A loop proline, with an arginine close by on either side, marks this binding site on the chromosomal replication initiator DnaA C-terminal domain-containing protein. The binder is an antibody Fv, with residues numbered sequentially along each chain. All structures and binding outcomes here are predictions, with no experimental measurements behind them.

Target: MKGNIFEAYANAVAKQFHLELDDIFNKNKRRDLVDARQMLYYLCMERPIRVSYIQRFMSEHGCEVFHSTIIHGYKKAKKMVEEDEDYKAIVNTIELQNLKV

Starting design: VH: EVQLVQSGAEVKKPGASVKVSCKASGYTFTDDAIHWVRQAPGQGLEWIGGILVVLDSTKYRQKFQGRVTMTADTSTSTVYMELSSLRSEDTAVYYCARDESTYDSRLSGYLESVWGQGTLVTVSS VL: DVQVTQSPSSLSASVGDRVTITCRSSQSLLQINGNNDLSWYLHKPGKAPQLLIYEASNRASGVPDRFSGSGSGTDFTLTISSLQPEDFATYYCMQMLLYRLTFGQGTKVEIK

Co-folded model of the target and the binder:
């Protein structure tokens, strides 16, 4: 059964950040959880996925986030992907791995 | 009801610019992406570019890079496409269209094609 | 650049015929969720294009079930199981990989 693209990205991000899937949806403000959520927003918005859909998907996992939080997280992650080789490598790994599946 | 309404037909001389508007109604404009597509007489559909409104982020087909600018005015829910240095080959019907990407049919809900009515741009001396 | 190429460029058929149009992409359109980012459009003179099929195989709202799409990766097919008089149109495949659209050159379907 094919899953939605949000769920596919959430699982891929969890793997790359060495988190359990549920950790991504934990409202804990730990740096690694915040970074993972922001990467998830980046990957989704680059498709693009509407911000309102991302918000709904997060809510379905028990994580209520504001529309502005998603946009802010996207912008932060986009800057990191442009400037940080580790972030570029994560994005490339996720996008290349999904092409093999 | 979701609608895209475009500005009226334009007649331009070679070398001029044209700015076509596309006004959205019936949905949340800022959470959307709008594409521009044209069809010249006797030709197929050709993508020009698109704008993701919430980010003011644009992507253009390489052929149009440097000649096209897409902008959005969220206060009027309107997207604009401006094409400069017009040539006779730019004579076409120009359409705006809402991005129709679907990521999961369960979550996407009702998927319907939403296109503007088209704007004829004629470039002649 | 992703290129998509349609075959045939045109065809003539009778009402009731089964019509098959193919689209080939220069690179895989398979997405991370297992869906393919390929759409089929119908375009009639004087009207805006109409979405028929999205994600290679899903019918858009209001599209009759005689229209079906299939394929994955680089090779895709639109099938009209029993051609109707209103199906005279030009058909386009379209890809939207990474928010960039590419249309095929079109297939004109003429009714005998």
């Amino acid at each position: 059964m094919k899953g939605n693209i949000f769920e596919a990205y959430a699982n891929a991000v969890a793997k790359q950040f060495h988190l359990e899937l549920d950790d991504i949806f934990n409202k804990n403000k730990r740096r690694d959880l915040v970074d993972a959520r922001q990467m998830l927003y980046y990957l989704c918005m680059e498709r693009p996925i509407r911000v309102s859909y991302i918000q709904r998907f997060m809510s379905e996992h028990g994580c209520e986030v504001f529309h502005s939080t998603i946009i802010h997280g996207y912008k932060k992650a986009k800057k990191m992907v442009e400037e940080d080789e580790d972030y570029k490598a994560i994005v490339n790994t996720i996008e290349l791995q999904n092409l093999k599946v | 009801e979701v609608q895209l309404v475009q500005s009226g037909a334009e007649v331009k001389k070679p070398g001029a610019s044209v700015k076509v508007s596309c006004k959205a109604s019936g949905y949340t404009f800022t959470d959307d992406a709008i594409h521009w597509v044209r069809q010249a007489p006797g030709q197929g559909l050709e993508w020009i570019g698109g704008i993701l409104v919430v980010l003011d982020s644009t992507k253009y087909r390489q052929k149009f890079q440097g000649r096209v600018t897409m902008t959005a005015d969220t206060s009027t829910s309107t997207v604009y496409m401006e094409l400069s240095s017009l040539r006779s080959e730019d004579t076409a019907v120009y359409y705006c269209a809402r991005d129709e990407s679907t990521y999961d049919s369960r979550l996407s809900g009702y998927l319907e094609s939403v296109w503007g009515q088209g704007t004829l741009v004629t470039v002649s001396s | 650049d992703v290129q998509v190429t349609q075959s045939p460029s045109s065809l003539s058929a009778s009402v009731g015929d089964r019509v098959t149009i193919t689209c080939r992409s220069s690179q895989s359109l398979l997405q991370i969720n297992g869906n393919n980012d390929l759409s089929w459009y119908l375009h009639k003179p004087g009207k805006a294009p109409q979405l028929l099929i999205y994600e290679a195989s899903n019918r858009a709202s209001g599209v009759p079930d005689r229209f079906s799409g299939s394929g994955s990766g680089t090779d895709f097919t639109l099938t009209i199981s029993s051609l109707q008089p209103e199906d005279f149109a030009t058909y386009y495949c379209m890809q939207m990989l990474l928010y960039r659209l590419t249309f095929g050159q079109g297939t004109k379907v003429e009714i005998k």

The starting design is our first lead. Heavy Leu52 and light Tyr99 rest against that proline, target Pro48, while heavy Asp32 forms a salt bridge with target Arg50.

## Heavy T102D

This mutant ranks worse than the starting design. Heavy Thr102, in CDR-H3, has no persistent target contact, and the aspartate version cannot be placed reliably, so the contacts leave the decline unexplained.

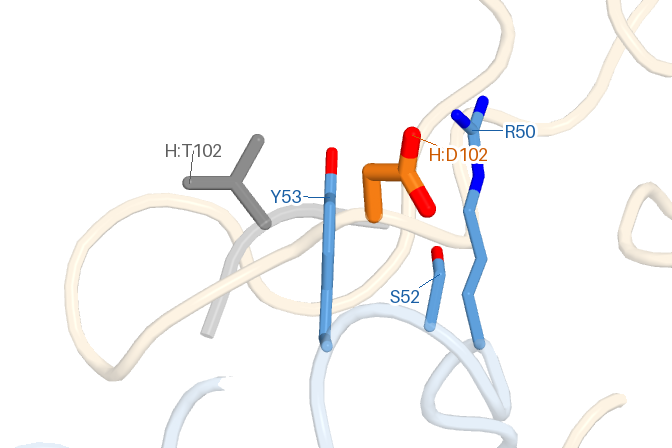
Heavy T102D overlaid on the earlier pose, with the old side chain gray, the new one orange, and target Arg50, Ser52 and Tyr53 blue. Only one of the repeated predictions is pictured each time, with dashes for its possible hydrogen bonds; a bond that most other predictions lack is treated as absent in the text.

## Heavy D31S

Predicted affinity decreases sharply with D31S in CDR-H1. Heavy Asp31 lies against target Arg50, Val51 and Ser52, hydrogen bonding to the last two. Serine is shorter and uncharged, so it may suit this basic neighborhood less well, although the mutant's pose is uncertain.

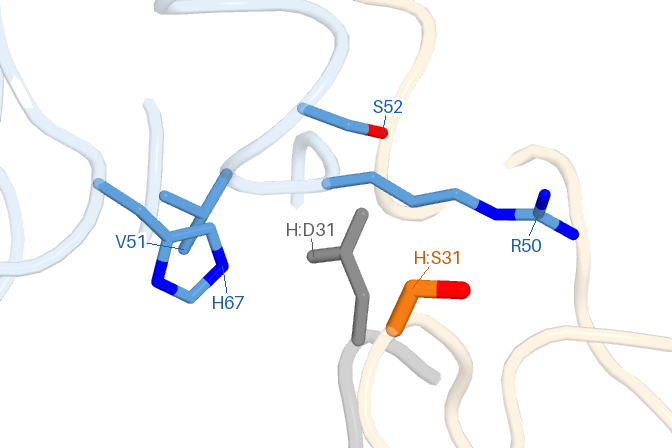
Heavy D31S on the earlier pose, beside target Arg50, Val51 and Ser52.

## Heavy D104H

The CDR-H3 substitution D104H ranks far worse. Heavy Asp104 hydrogen bonds to target Asn4. A bulkier imidazole may fail to reproduce that geometry, but there is no dependable pose to check.

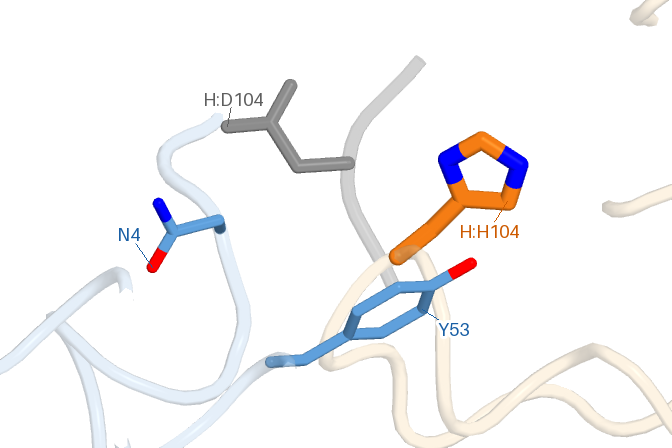
Heavy D104H on the earlier pose, with target Asn4 and Tyr53.

## Heavy Y103E

Next door, Y103E underperforms in silico, leaving the starting design as the current lead. Heavy Tyr103 only grazes target Asn4, and the glutamate mutant's placement is unresolved. So faint a contact does little to explain the loss.

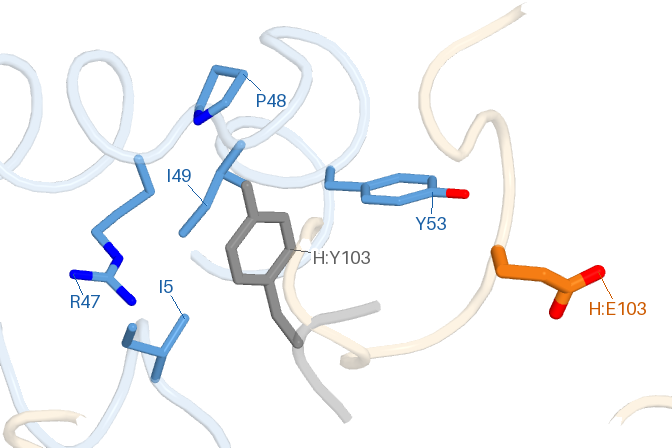
Heavy Y103E on the earlier pose, near target Arg47, Pro48 and Tyr53.

## Heavy L55A

Predicted affinity increases with L55A in CDR-H2, and the substitution is carried forward. Heavy Leu55 touches target Met45 and Tyr74, whereas alanine keeps only Tyr74. Heavy Leu52 now reaches Met45 and heavy Ser57 hydrogen bonds to Tyr74, although heavy Asp31 gives up its hydrogen bonds. The smaller side chain plausibly lets its neighbors settle against the target.

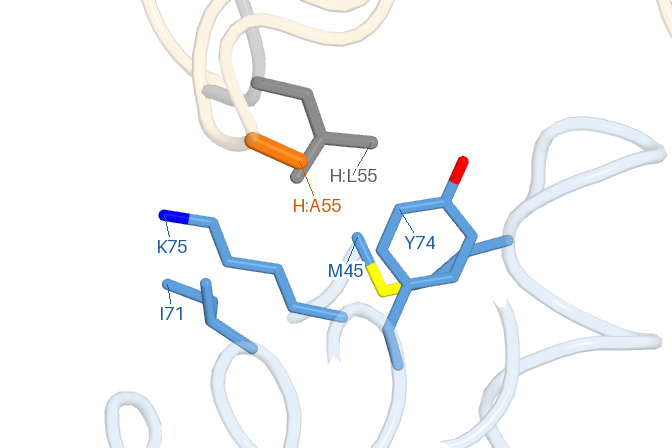
Heavy L55A with target Met45, Ile71 and Tyr74.

## Heavy S101D

Against the new lead, S101D in CDR-H3 ranks far worse. Heavy Ser101 hydrogen bonds to the backbone of target Pro48, while the mutant yields no trustworthy pose. Proline's backbone offers only an acceptor, so exchanging a hydroxyl donor for a carboxylate is a likely mismatch.

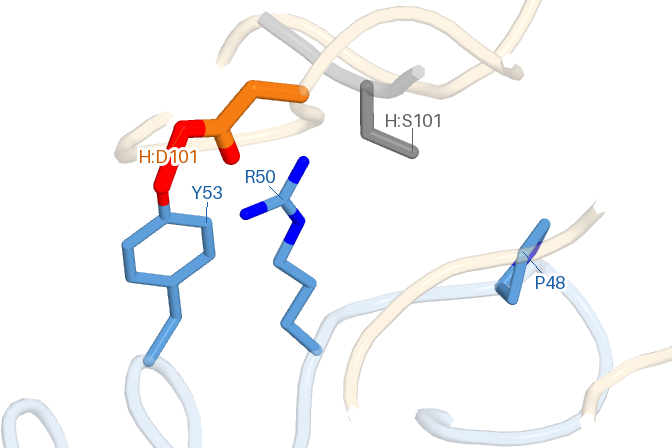
Heavy S101D with target Pro48, Arg50 and Tyr53.

## Heavy V54F

V54F brings a large decrease in predicted affinity. Heavy Val54, in CDR-H2, nestles against target Val51 and Ile71. Phenylalanine is also hydrophobic but may be too large for this spot, an inference made without a reliable model of the mutant complex.

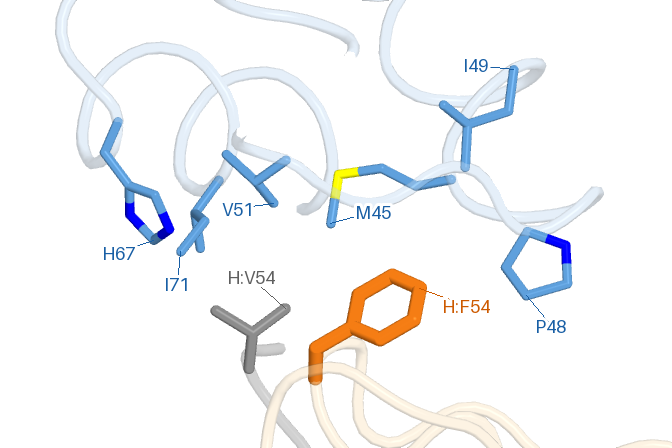
Heavy V54F among target Val51, His67 and Ile71.

## Light Y99R

Y99R in CDR-L3 strongly outperforms the current lead in silico and is kept alongside heavy L55A. Light Tyr99 leans on target Glu46 and shares a backbone hydrogen bond with it. Arginine retains the packing, adds a salt bridge to Glu46 and hydrogen bonds to target Tyr74. Its reach and positive charge probably account for the gain. The pose also shifts, bringing heavy Asp104 against target Phe57 and taking heavy Tyr103 off target Arg56.

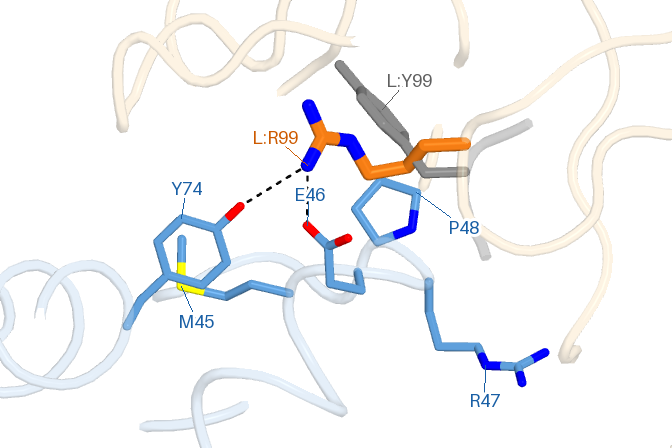
Light Y99R with target Glu46, Pro48 and Tyr74.

## Light R99H

With R99H, the design ranks far worse. Histidine touches target Glu46 and Arg47 and bonds to the Glu46 backbone, but the salt bridge and the bond to target Tyr74 disappear as the binder moves. A shorter, mostly neutral side chain apparently cannot stand in for arginine.

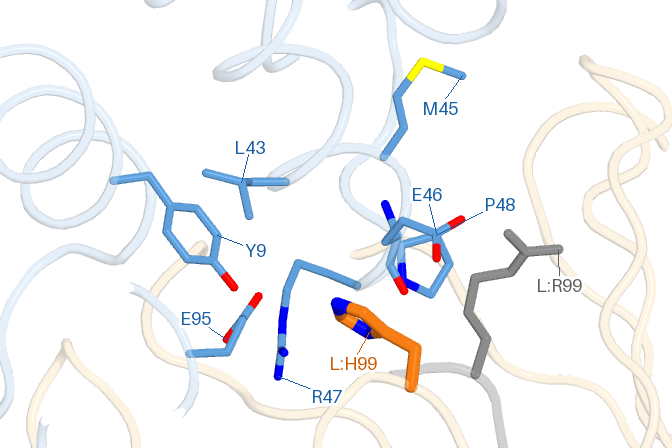
Light R99H with target Glu46, Arg47 and Pro48.

## Heavy A55R

Predicted affinity decreases steeply with A55R. Where alanine touches only target Tyr74, arginine also contacts target Met45 and bonds to the backbones of Met45 and Ile49. However, the pose changes, and heavy Leu52 and Val54 lose their hydrophobic partners. The added bonds seem to come at the neighbors' expense.

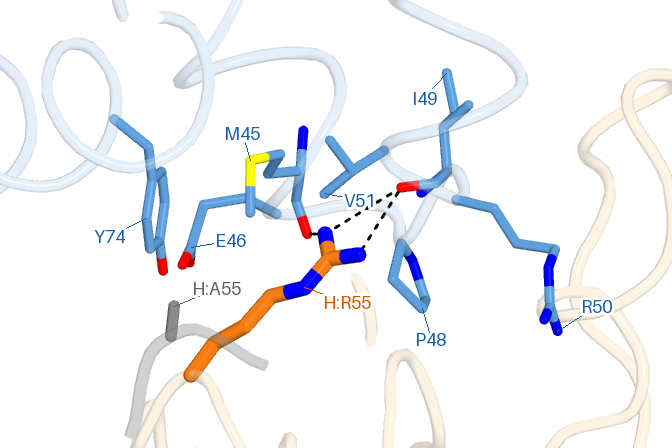
Heavy A55R with target Met45, Ile49 and Tyr74.

## Heavy A55S

A55S ranks worse, so alanine stays. Serine keeps the contact with target Tyr74, adds a hydrogen bond to it and reaches target Lys78. Yet heavy Leu52 again leaves target Met45, and heavy Val54 leaves target Val51 and Ile71. Taken with leucine and arginine, this suggests a position suited to something both small and nonpolar.

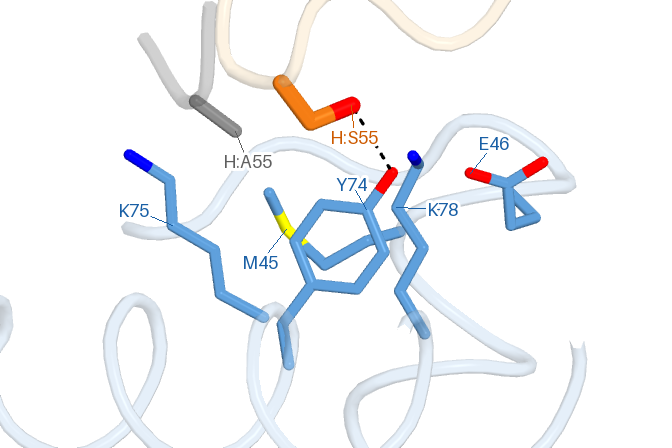
Heavy A55S with target Met45, Tyr74 and Lys78.

## Heavy V54E

The V54E mutant underperforms in silico. In a shifted pose, glutamate hydrogen bonds to target His67 and the Val51 backbone but lacks valine's contact with target Ile71. Those bonds may not repay the cost of stripping water from a charge beside a hydrophobic patch.

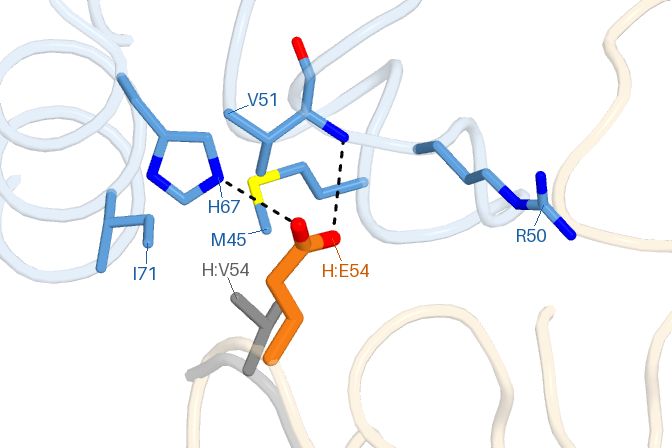
Heavy V54E with target Val51, His67 and Ile71.

## Light R99L

R99L decreases predicted affinity. The binder repositions, with leucine resting on target Glu46 and Pro48. A hydrocarbon side chain can supply neither arginine's salt bridge nor its bond to target Tyr74, so packing alone appears insufficient here.

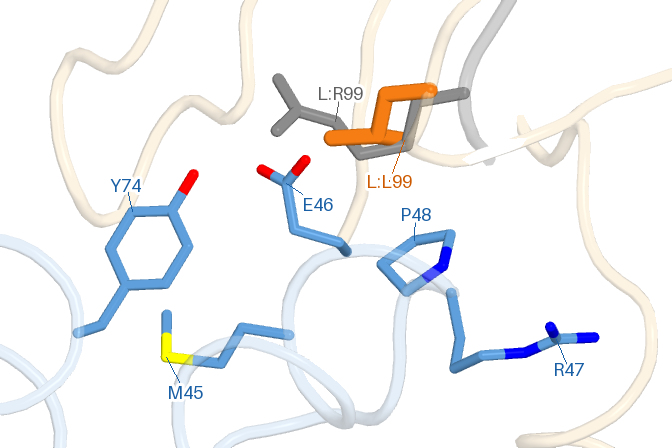
Light R99L with target Glu46, Pro48 and Tyr74.

## Light M96Q

M96Q in CDR-L3 ranks better and joins the current lead. Light Met96 has no lasting target contact, and glutamine merely brushes target Arg47 and Pro48. Light Arg99 gains packing against Pro48, while heavy Val54 loses target Val51 and light Ile32 stops packing against target Asn98. An indirect effect on the loop is possible, but the contacts give no clear explanation.

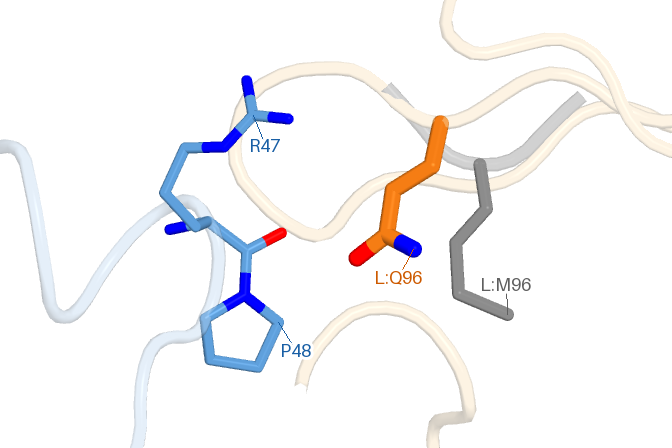
Light M96Q with target Arg47 and Pro48.

## Light R99P

R99P underperforms the updated lead by a wide margin in silico. Arginine engages target Glu46, Pro48 and Tyr74, whereas proline holds none of them. Proline lacks both the charge and a backbone NH, and its ring may also distort the loop.

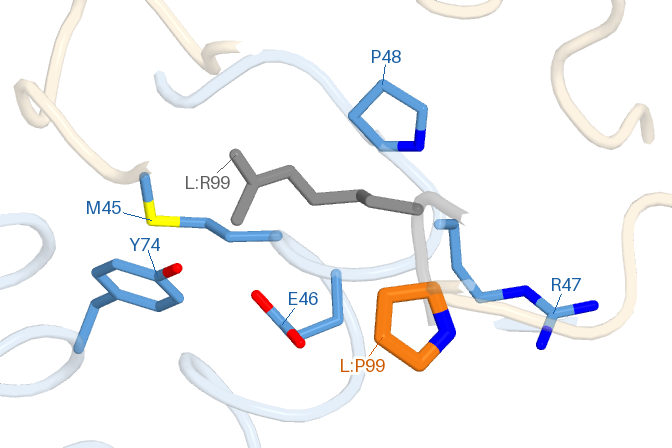
Light R99P with target Glu46, Pro48 and Tyr74.

## Heavy S108F

Predicted affinity is essentially unchanged by S108F in CDR-H3, which is not kept. Serine scarcely reaches target Tyr53, while phenylalanine lies against it. Elsewhere, heavy Asp31 gains a salt bridge to target Arg50 and light Arg99 loses target Pro48, so gains and losses may cancel.

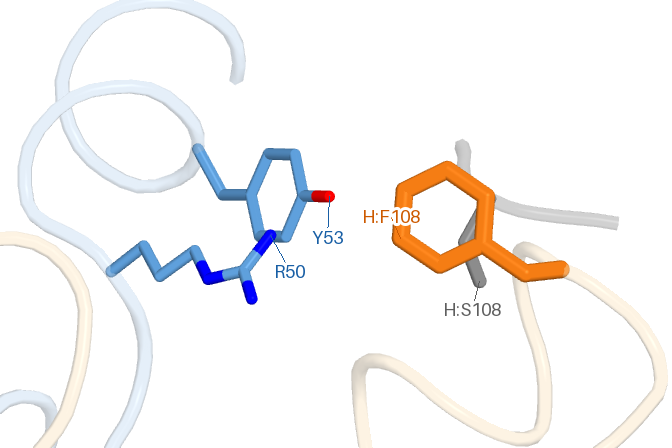
Heavy S108F with target Arg50 and Tyr53.

## Heavy D99Y

D99Y, also in CDR-H3, ranks about level with the current lead and is set aside. Aspartate and tyrosine both sit against target Pro48 despite a change in pose, suggesting that this contact does not depend on charge.

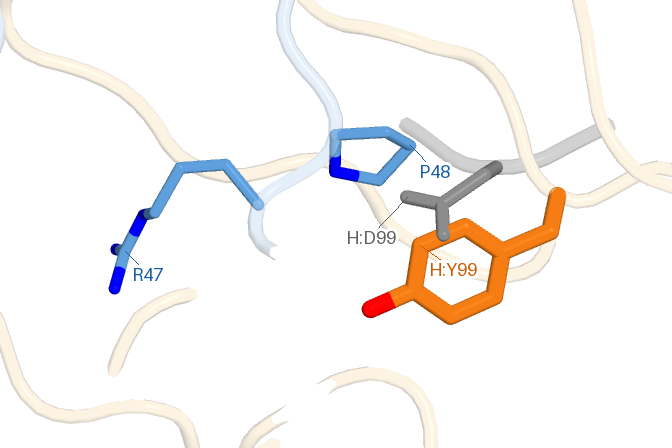
Heavy D99Y with target Arg47 and Pro48.

## Light N35D

The CDR-L1 mutant N35D performs about the same in silico, so asparagine remains. Light Asn35 touches target Lys2. Aspartate might be expected to pair with that lysine, yet it makes no stable target contact. Nearby opposite charges do not guarantee a salt bridge.

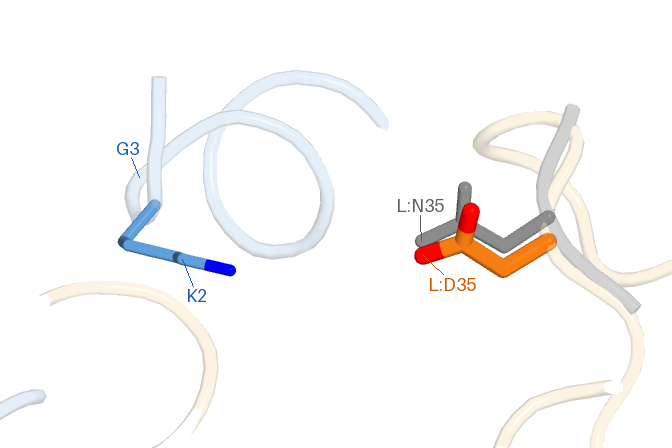
Light N35D with target Lys2 and Gly3.

## What the predictions favor

The best design overall combines heavy L55A with light Y99R and M96Q, and it ranks far better than the start, with a confidently predicted interface.

Final design: VH: EVQLVQSGAEVKKPGASVKVSCKASGYTFTDDAIHWVRQAPGQGLEWIGGILVVADSTKYRQKFQGRVTMTADTSTSTVYMELSSLRSEDTAVYYCARDESTYDSRLSGYLESVWGQGTLVTVSS VL: DVQVTQSPSSLSASVGDRVTITCRSSQSLLQINGNNDLSWYLHKPGKAPQLLIYEASNRASGVPDRFSGSGSGTDFTLTISSLQPEDFATYYCMQQLLRRLTFGQGTKVEIK

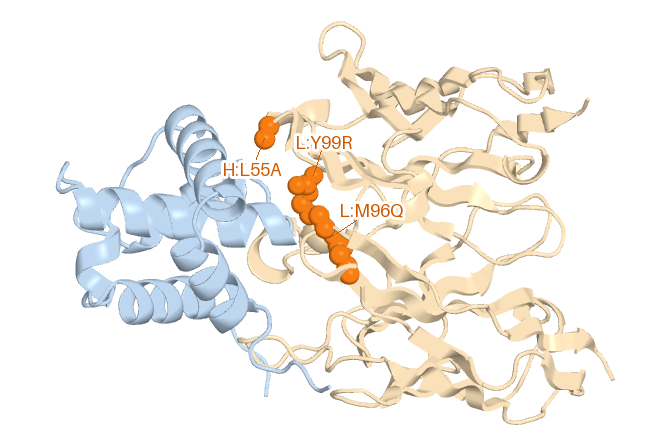
The final complex, with the target pale blue, the binder pale orange, and heavy L55A, light Y99R and light M96Q as orange spheres.

The predictions favor arginine at light 99, where it engages target Glu46 and Tyr74 together, over tyrosine, histidine, leucine or proline. Nearby, they prefer glutamine to methionine at light 96. In CDR-H2 they favor compact nonpolar side chains: heavy Ala55 against target Tyr74 and heavy Val54 against target Ile71.

Heavy Asp31, Ser101 and Asp104 appear worth preserving, although each is compared with just one alternative. Modelled salt bridges also join heavy Asp32, Lys59 and Arg106 to target Arg50, Glu46 and Glu60, respectively, and light Asp37 to target Arg47, but no substitution tests them.

The predictions disfavor bulk or polarity at heavy 54 and 55, and new acidic side chains at heavy 101 to 103.